# A nanobody interface with a TfoX/Sxy family protein

The starting design is a 116-residue nanobody (VHH) that meets a TfoX/Sxy family protein from an Actinomycetes bacterium with all three CDR loops. Every structure and binding effect described here is computed, and none has been measured.

Target sequence: MTDEPEAYRRLVEALLASDPAVSEAQMMGMPSLKLGSKMFGGLTGGHLVLRIGRGRAGELIESGRAKPFDPSGRDRPMKDWAMFPEPDDDWLALAEEAKGQTL

Starting nanobody: QVQLVESGGGLVQPGGRLRLSCAASGFTGDILLTQWYRQSPGTERELVAAINLDDDEIDYGDSVKGRFTISRDNAKTTVYLEMNSLKPEDTATYYCSAFYDFAFYWGRGTQVTVSS

Here is the predicted structure of the unmutated complex.
């Protein structure tokens, strides 16, 4: 069962505290994380999604740590993104990795 | 306030061509995905073409492959659908959709009619 997780709020607070270029856009309960104007992550349906690069996304998906992110629902996932349906202690580290690739 | 405006629709004979435009305004960040859908009365919406604006990966519906081409301008604020070899079954309202900030936004549509 997936809620809007405390793990997401913790990672957002850590990112906002450590990097003034990070912002959160919050529209109708669908938060996103931006570096400047570039979106690198957020929360949809209680699941963390991250723009983490296709090499890394592929590794995470292949190992079972992540699932494909397919916002259209037509089996055409966005290759640079990965979805993390379950809260995990490593969400902040993954989000930092995604932020680093957005430079 | 975000807005998508389609243009370029009209009446054309079979075998003809049209170019549709989808102009985006009011978006304060990156649009990640733009799609063209179409719908005829009494049918479900059908994917026509999509472009992932992160990496320019393109996908087409099976019924239009080889005849339609999606493209975008350098600023990624306008997306185009070039439709060649048009058939009567291409008659539909064509809608532009953009994925932005984890939500889909839709235009009001433009009519394409292919008739003798």
């Amino acid at each position: 069962m997936t809620d809007e997780p405390e793990a997401y709020r913790r990672l957002v607070e850590a990112l906002l505290a450590s990097d003034p270029a990070v912002s959160e856009a919050q529209m109708m309960g669908m938060p996103s994380l931006k570096l400047g104007s570039k979106m690198f992550g957020g929360l949809t349906g209680g699941h963390l999604v991250l723009r983490i690069g296709r090499g890394r996304a592929g590794e995470l998906i292949e190992s079972g740590r992540a699932k494909p992110f397919d916002p259209s629902g037509r089996d055409r996932p966005m290759k640079d993104w990965a979805m993390f349906p379950e809260p995990d202690d490593d969400w902040l580290a993954l989000a930092e990795e995604a932020k680093g690739q957005t430079l | 306030q975000v807005q998508l405006v389609e243009s370029g629709g009209g009446l054309v004979q079979p075998g003809g061509r049209l170019r549709l435009s989808c102009a985006a305004s009011g978006f304060t960040g990156d649009i990640l995905l733009t799609q063209w859908y179409r719908q005829s009365p009494g049918t479900e919406r059908e994917l026509v073409a999509a472009i992932n604006l992160d990496d320019d990966e393109i996908d087409y519906g099976d019924s239009v492959k080889g005849r339609f081409t999606i493209s975008r301008d350098n600023a990624k604020t306008t997306v185009y659908l070039e439709m060649n070899s048009l058939k009567p079954e291409d008659t539909a309202t064509y809608y532009c959709s953009a994925f932005y900030d984890f939500a889909f936004y839709w235009g009001r549509g433009t009519q394409v009619t292919v008739s003798s």

Residues are numbered sequentially along each chain, without an antibody numbering scheme. In CDR3, Phe99, Phe102 and Phe104 cover a largely nonpolar target surface that includes Met39, Val49, Phe69 and Pro71. The binder's Asp30, Asp54, Asp55, Glu57 and Asp59 pair with the target's Lys38, Arg51, Arg54, Lys79 and Arg76, respectively. Each candidate is made from, and compared with, the working design, the best so far.

## CDR1 and the charged contacts

The first candidate carries Q35Y in CDR1, where glutamine only grazes target Ser72. Predicted affinity falls sharply. No reliable binding geometry emerges, so the idea that the ring is too bulky here remains a conjecture.

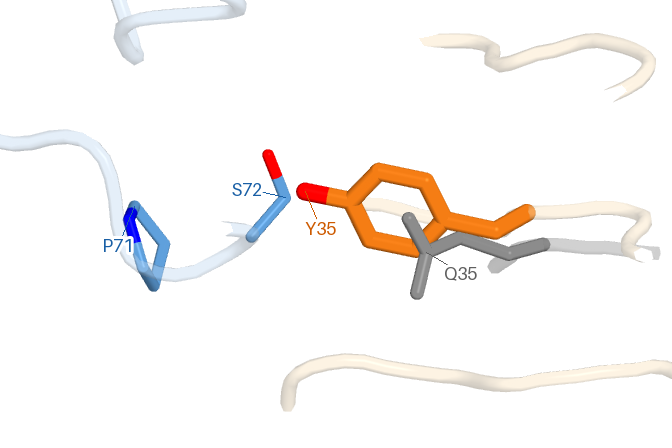
Q35Y beside target Pro71 and Ser72, with the old side chain gray, the new one orange and target residues blue. Each close-up shows one of several predicted models, with close polar atoms joined by dashes; some don't hold up in repeat predictions, and the text doesn't count them.

D55Q and D101S replace a CDR2 aspartate paired with target Arg54 and a CDR3 aspartate bonded to target Ser32 and Lys34. The pair is disfavored by the calculation, and the binder cannot be placed with confidence. Lost charge pairing may be responsible, but neither mutation can be singled out.

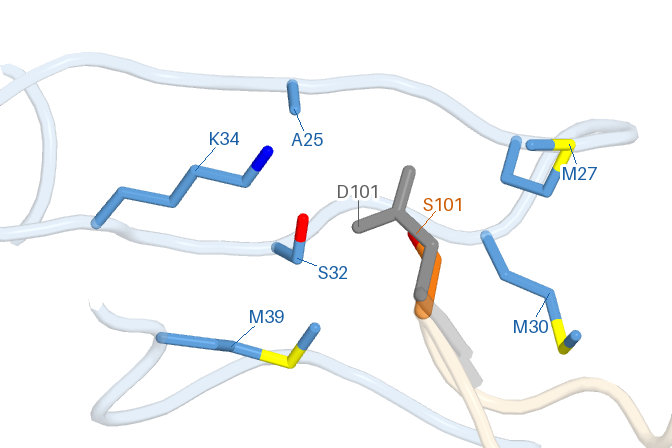
D101S with target Met27, Ser32 and Lys34.

D30E lengthens the CDR1 side chain that forms a salt bridge with target Lys38. The result is a predicted gain, and Glu30 enters the working design. It keeps that bridge, lies against the lysine and also pairs with target Arg51, probably because the extra methylene brings both charges within reach.

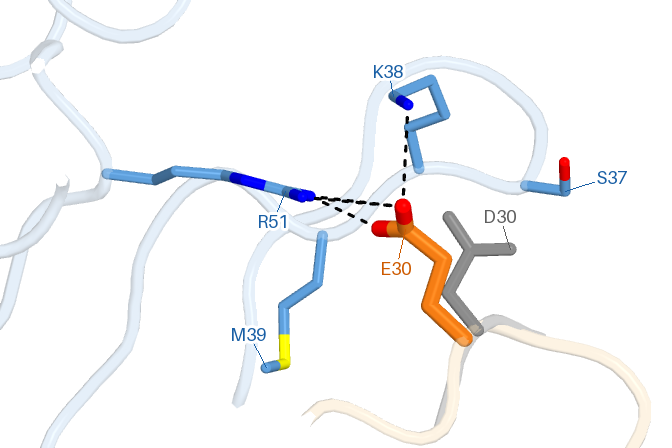
D30E with target Lys38 and Arg51.

## CDR3 and the neighboring CDR2 surface

Y100K and F104H change two CDR3 aromatics: Tyr100 skims target Met27 and Lys34, while Phe104 rests on target Pro71 and Ser72. Predicted affinity falls. Lys100 puts a positive charge near target Lys34, and His104 trades packing for a hydrogen bond to the Pro71 backbone. Either repulsion or reduced packing could account for the loss.

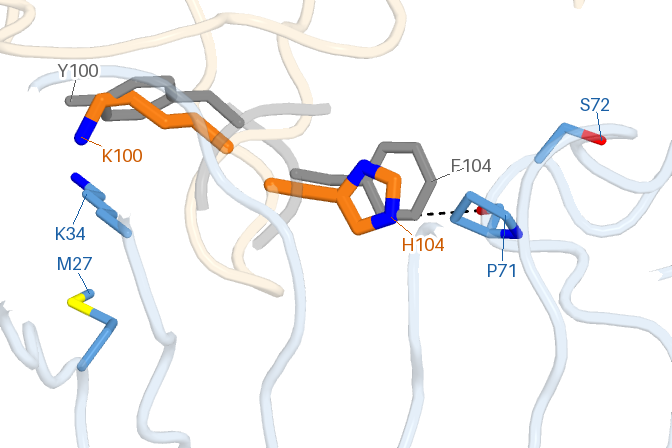
Y100K and F104H with target Met27, Lys34, Pro71 and Ser72.

F102Y adds a hydroxyl to a ring surrounded by target Met30, Ser32, Met39, Gly41, Gly42, Val49, Phe69 and Trp81. The predicted loss is large, and no dependable model of the complex results. This mostly nonpolar pocket may lack both room and a hydrogen-bond partner for the hydroxyl.

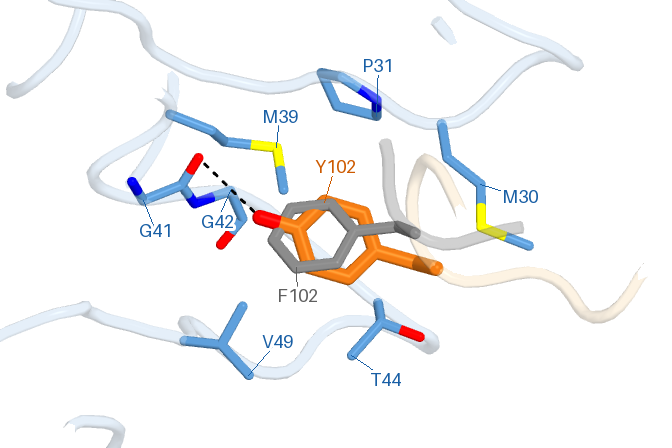
F102Y among target Met30, Met39, Gly41, Gly42 and Val49.

N52D puts a charge on a CDR2 residue in marginal contact with target Met78. Predicted affinity is essentially unchanged, and the working design keeps Asn52. The similarly shaped aspartate makes the same faint contact and apparently finds no charged partner.

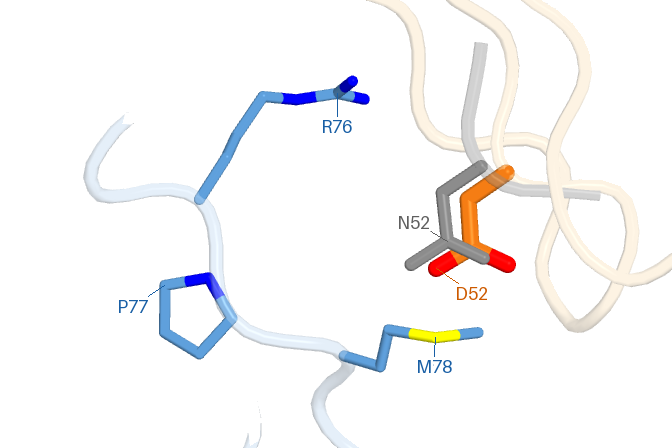
N52D near target Arg76, Pro77 and Met78.

D101L and F102L alter adjacent CDR3 residues. Asp101 now touches target Met27 and hydrogen-bonds to target Ser32, and Phe102 fills the pocket. The candidate is favored by the calculation, and both leucines are carried forward. Leu101 lies against target Ala25 and Met27, while Leu102 contacts target Met30, Met39, Gly42, Leu43, Val49 and Phe69. A better nonpolar fit is plausible, although the two contributions cannot be separated.

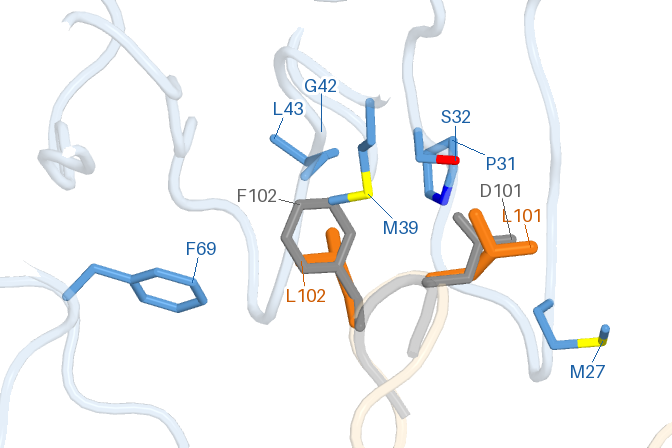
D101L and F102L with target Met27, Met39, Leu43 and Phe69.

D54E extends a CDR2 acid that pairs with target Arg51 but also sits near the like charge of target Asp80. Predicted affinity rises, and the mutation is retained. Glu54 keeps both neighbors and recovers a hydrogen bond to target Trp81 seen in the starting design. Its length presumably helps it serve the arginine and the indole together.

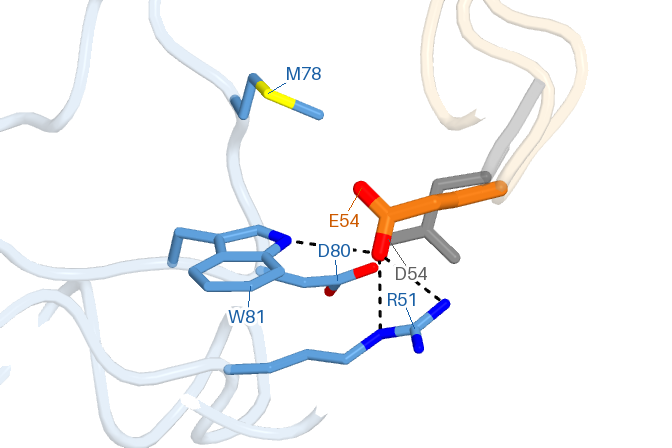
D54E with target Arg51, Asp80 and Trp81.

## CDR3 along target Met27, Met28 and Pro71

F99I and L101F remove one ring and introduce another. Phe99 covers target Phe69, Pro71 and Met78, and Leu101 touches target Met27. A large predicted loss follows. Phe101 spreads over target Ala25, Gln26, Met27 and Ser32, but Ile99 misses Phe69, and binder Leu102 and Ala103 lose target Met30 and Met28, respectively. Either mutation may disturb how the loop sits.

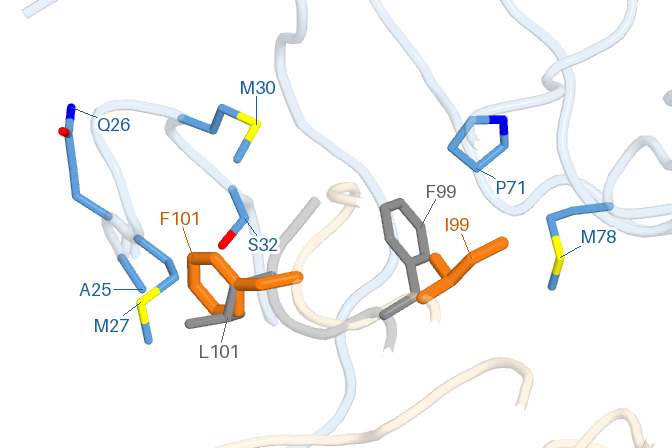
F99I and L101F with target Ala25, Met27, Pro71 and Met78.

F104W enlarges the ring on target Pro71 and Ser72, while Y105F removes the hydroxyl from the ring on target Met27 and Met28. Together they give a predicted gain and join the working design. Both rings keep their partners, and Trp104 adds a hydrogen bond to the Pro71 backbone. Binder Leu33 also reaches target Met78, and binder Gln35 bonds to target Arg74. Tryptophan may help by combining phenylalanine's packing with the bond that histidine makes, though its effect is not isolated.

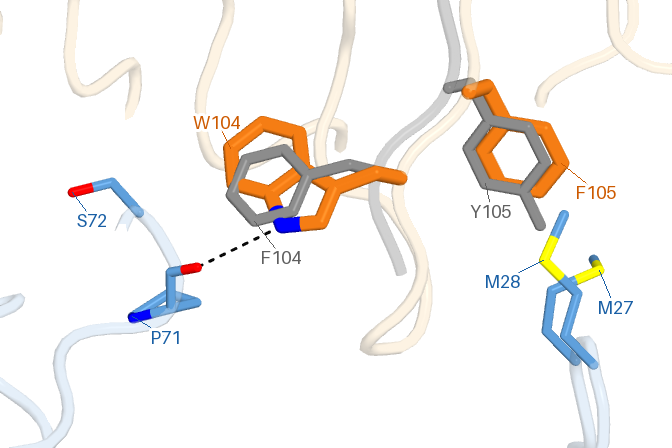
F104W and Y105F with target Met27, Met28, Pro71 and Ser72.

In the candidate with A103Y and F105I, the original alanine touches target Met28, and the phenylalanine touches Met27 as well. The calculation shows no clear preference, so neither mutation is kept. Tyr103 spans both methionines while Ile105 holds only Met27, suggesting that packing is merely redistributed.

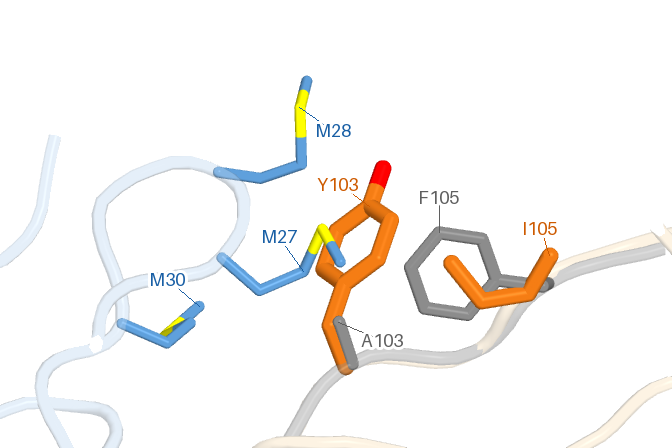
A103Y and F105I with target Met27, Met28 and Met30.

N52P and F105R replace the asparagine at the edge of target Met78 and the ring on target Met27 and Met28. Predicted affinity falls. Pro52 makes no lasting contact, and Arg105 retains only Met27. Binder Asp56 gains a salt bridge to target Arg54, but binder Gln35 and Glu54 lose their hydrogen bonds. Proline may distort CDR2, or arginine may suit the methionines poorly.

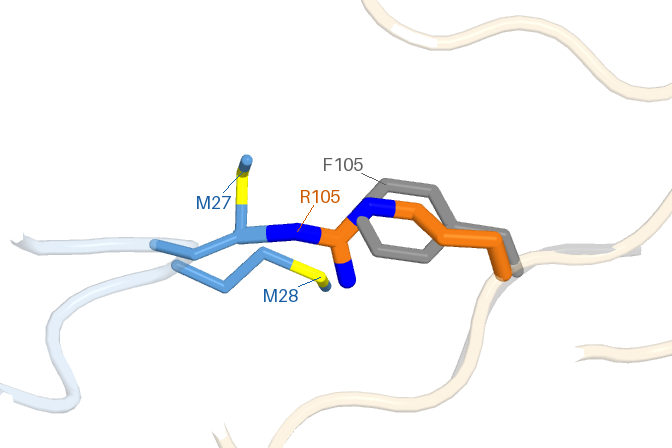
F105R with target Met27 and Met28.

L33G and F105V shrink the CDR1 side chain on target Met78 and the CDR3 ring on target Met27 and Met28. Predicted affinity holds about level, and the working design stands. Gly33 loses its contact and Val105 only brushes the methionines. New contacts may compensate, from binder Tyr37, Leu102 and Ala103 to target Arg74, Trp81 and Met27, respectively.

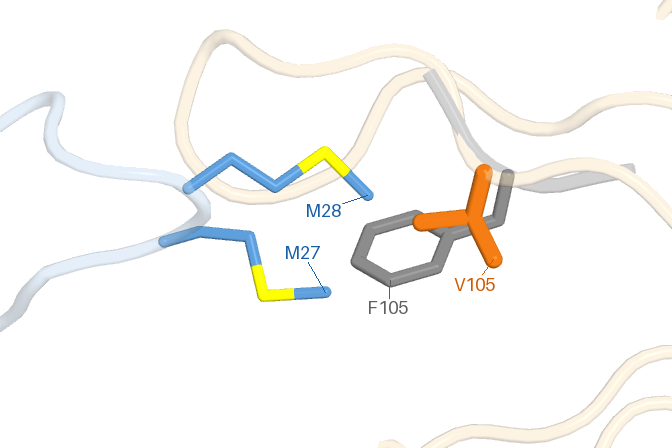
F105V with target Met27 and Met28.

## The target's basic residues and Met78

E30R reverses the charge paired with target Lys38 and Arg51, and F105P replaces the ring on target Met27 and Met28. The combination is disfavored by the calculation. Arg30 finds no stable partner, Pro105 scarcely reaches Met28, and binder Asp55 and Glu57 lose their salt bridges. Repulsion at Arg30 is a likely factor, though proline may contribute.

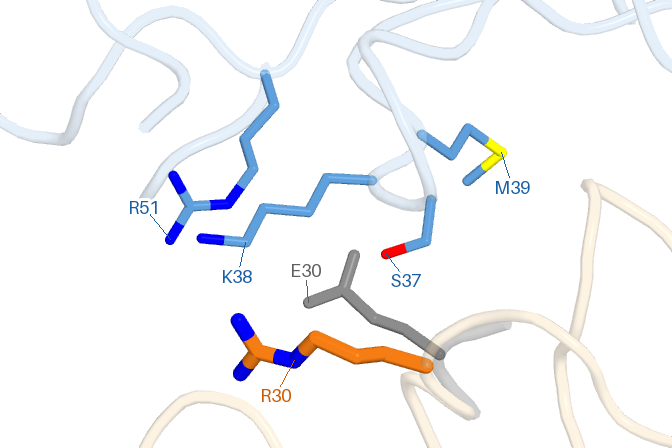
E30R with target Lys38 and Arg51.

L32I and D55N change a CDR1 leucine lying on target Met78 and Trp81 and the acid paired with target Arg54. Predicted affinity falls steeply. Ile32 keeps the same partners, whereas Asn55 hydrogen-bonds to target Asp80, and binder Glu57 switches from target Lys79 to Arg54. The rearranged charge network is a plausible cause, but isoleucine's different branching cannot be excluded.

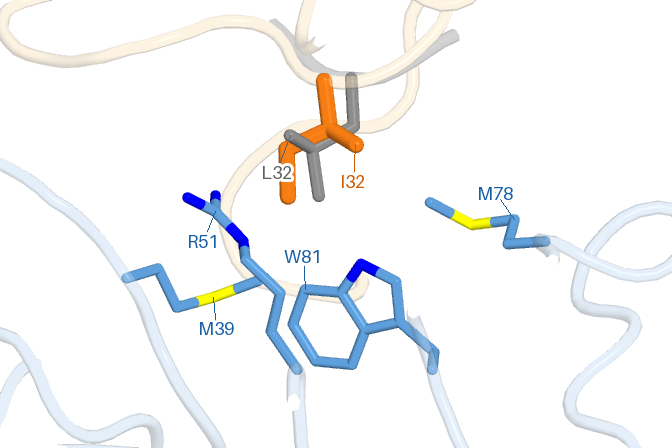
L32I with target Met39, Met78 and Trp81.

E30P, on its own, replaces the glutamate bridging target Lys38 and Arg51. This brings a predicted loss. Pro30 only grazes target Ser37, and binder Gln35 loses its bond to target Arg74. The missing salt bridges probably matter, perhaps along with proline's constraint on the backbone.

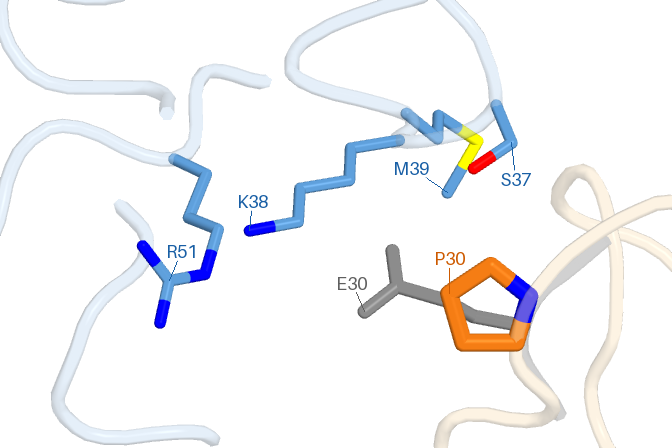
E30P with target Ser37, Lys38 and Arg51.

N52L places a nonpolar side chain where asparagine skirts target Met78. It is disfavored by the calculation. Leu52 does settle against Met78, but binder Leu33 and Phe99 lose that methionine, and binder Gln35 loses its hydrogen bond. The new contact appears to displace more useful ones.

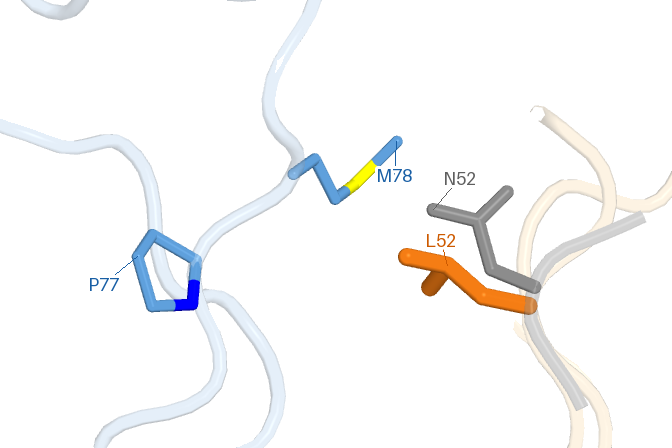
N52L with target Pro77 and Met78.

N52E and A103T alter the same asparagine and the alanine on target Met28. The outcome is a predicted loss. Thr103 contacts target Met27 and Met28 and bonds to the Met27 backbone, but Glu52 only skims target Pro77, Met78 and Lys79. Binder Asp55 approaches target Asp80, and binder Glu54 loses its bond to target Trp81, so disruption around CDR2 may outweigh the added contacts.

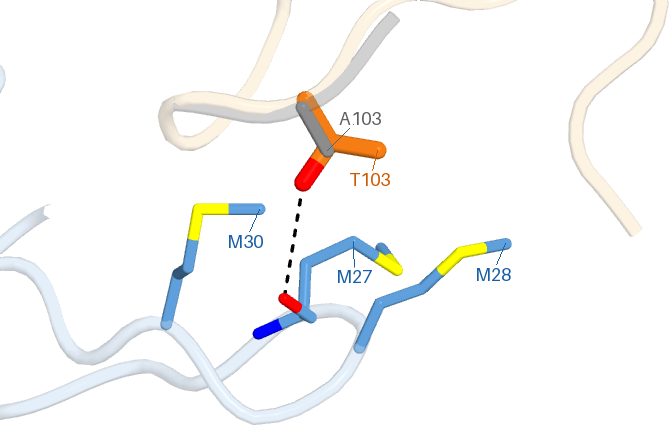
A103T with target Met27, Met28 and Met30.

## The whole interface

The best design overall carries D30E, D54E, D101L, F102L, F104W and Y105F. It shows a large predicted gain over the start, and its interface is modelled with confidence.

Final nanobody: QVQLVESGGGLVQPGGRLRLSCAASGFTGEILLTQWYRQSPGTERELVAAINLEDDEIDYGDSVKGRFTISRDNAKTTVYLEMNSLKPEDTATYYCSAFYLLAWFWGRGTQVTVSS

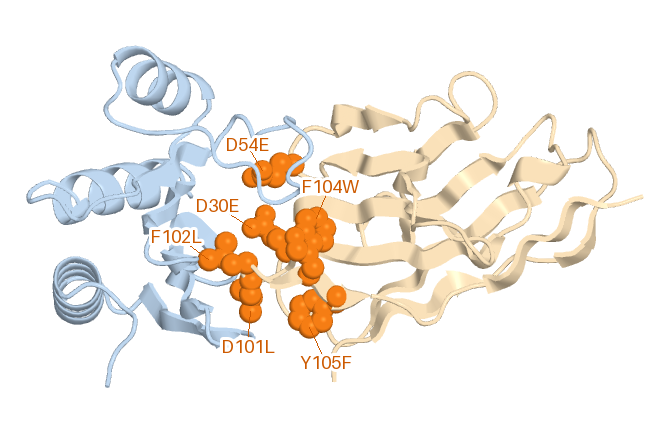
The final complex, with the target pale blue, the binder pale orange and side chains that differ from the start as orange spheres.

The predictions favor a binder with acidic CDR1 and CDR2 loops and a nonpolar CDR3. Glutamate is preferred to aspartate at binder positions 30 and 54, where it reaches target Lys38, Arg51 and Trp81, and these are the only gains traced to single mutations. Acids at 55, 57 and 59 complete the charge pairing, while Leu32 covers target Met78 and Trp81.

In CDR3, the favored combination has phenylalanine at 99, leucines at 101 and 102, and tryptophan at 104 against target Pro71. Position 105 appears more tolerant, accepting isoleucine or valine alongside other mutations.

The calculation disfavors tyrosine at binder positions 35 and 102, as well as candidates that remove the acid at 30 or 55, put a positive charge at 100 or 105, or place proline or a larger side chain at 52. New contacts tend to bring a predicted benefit when they leave the surrounding salt bridges and packing in place.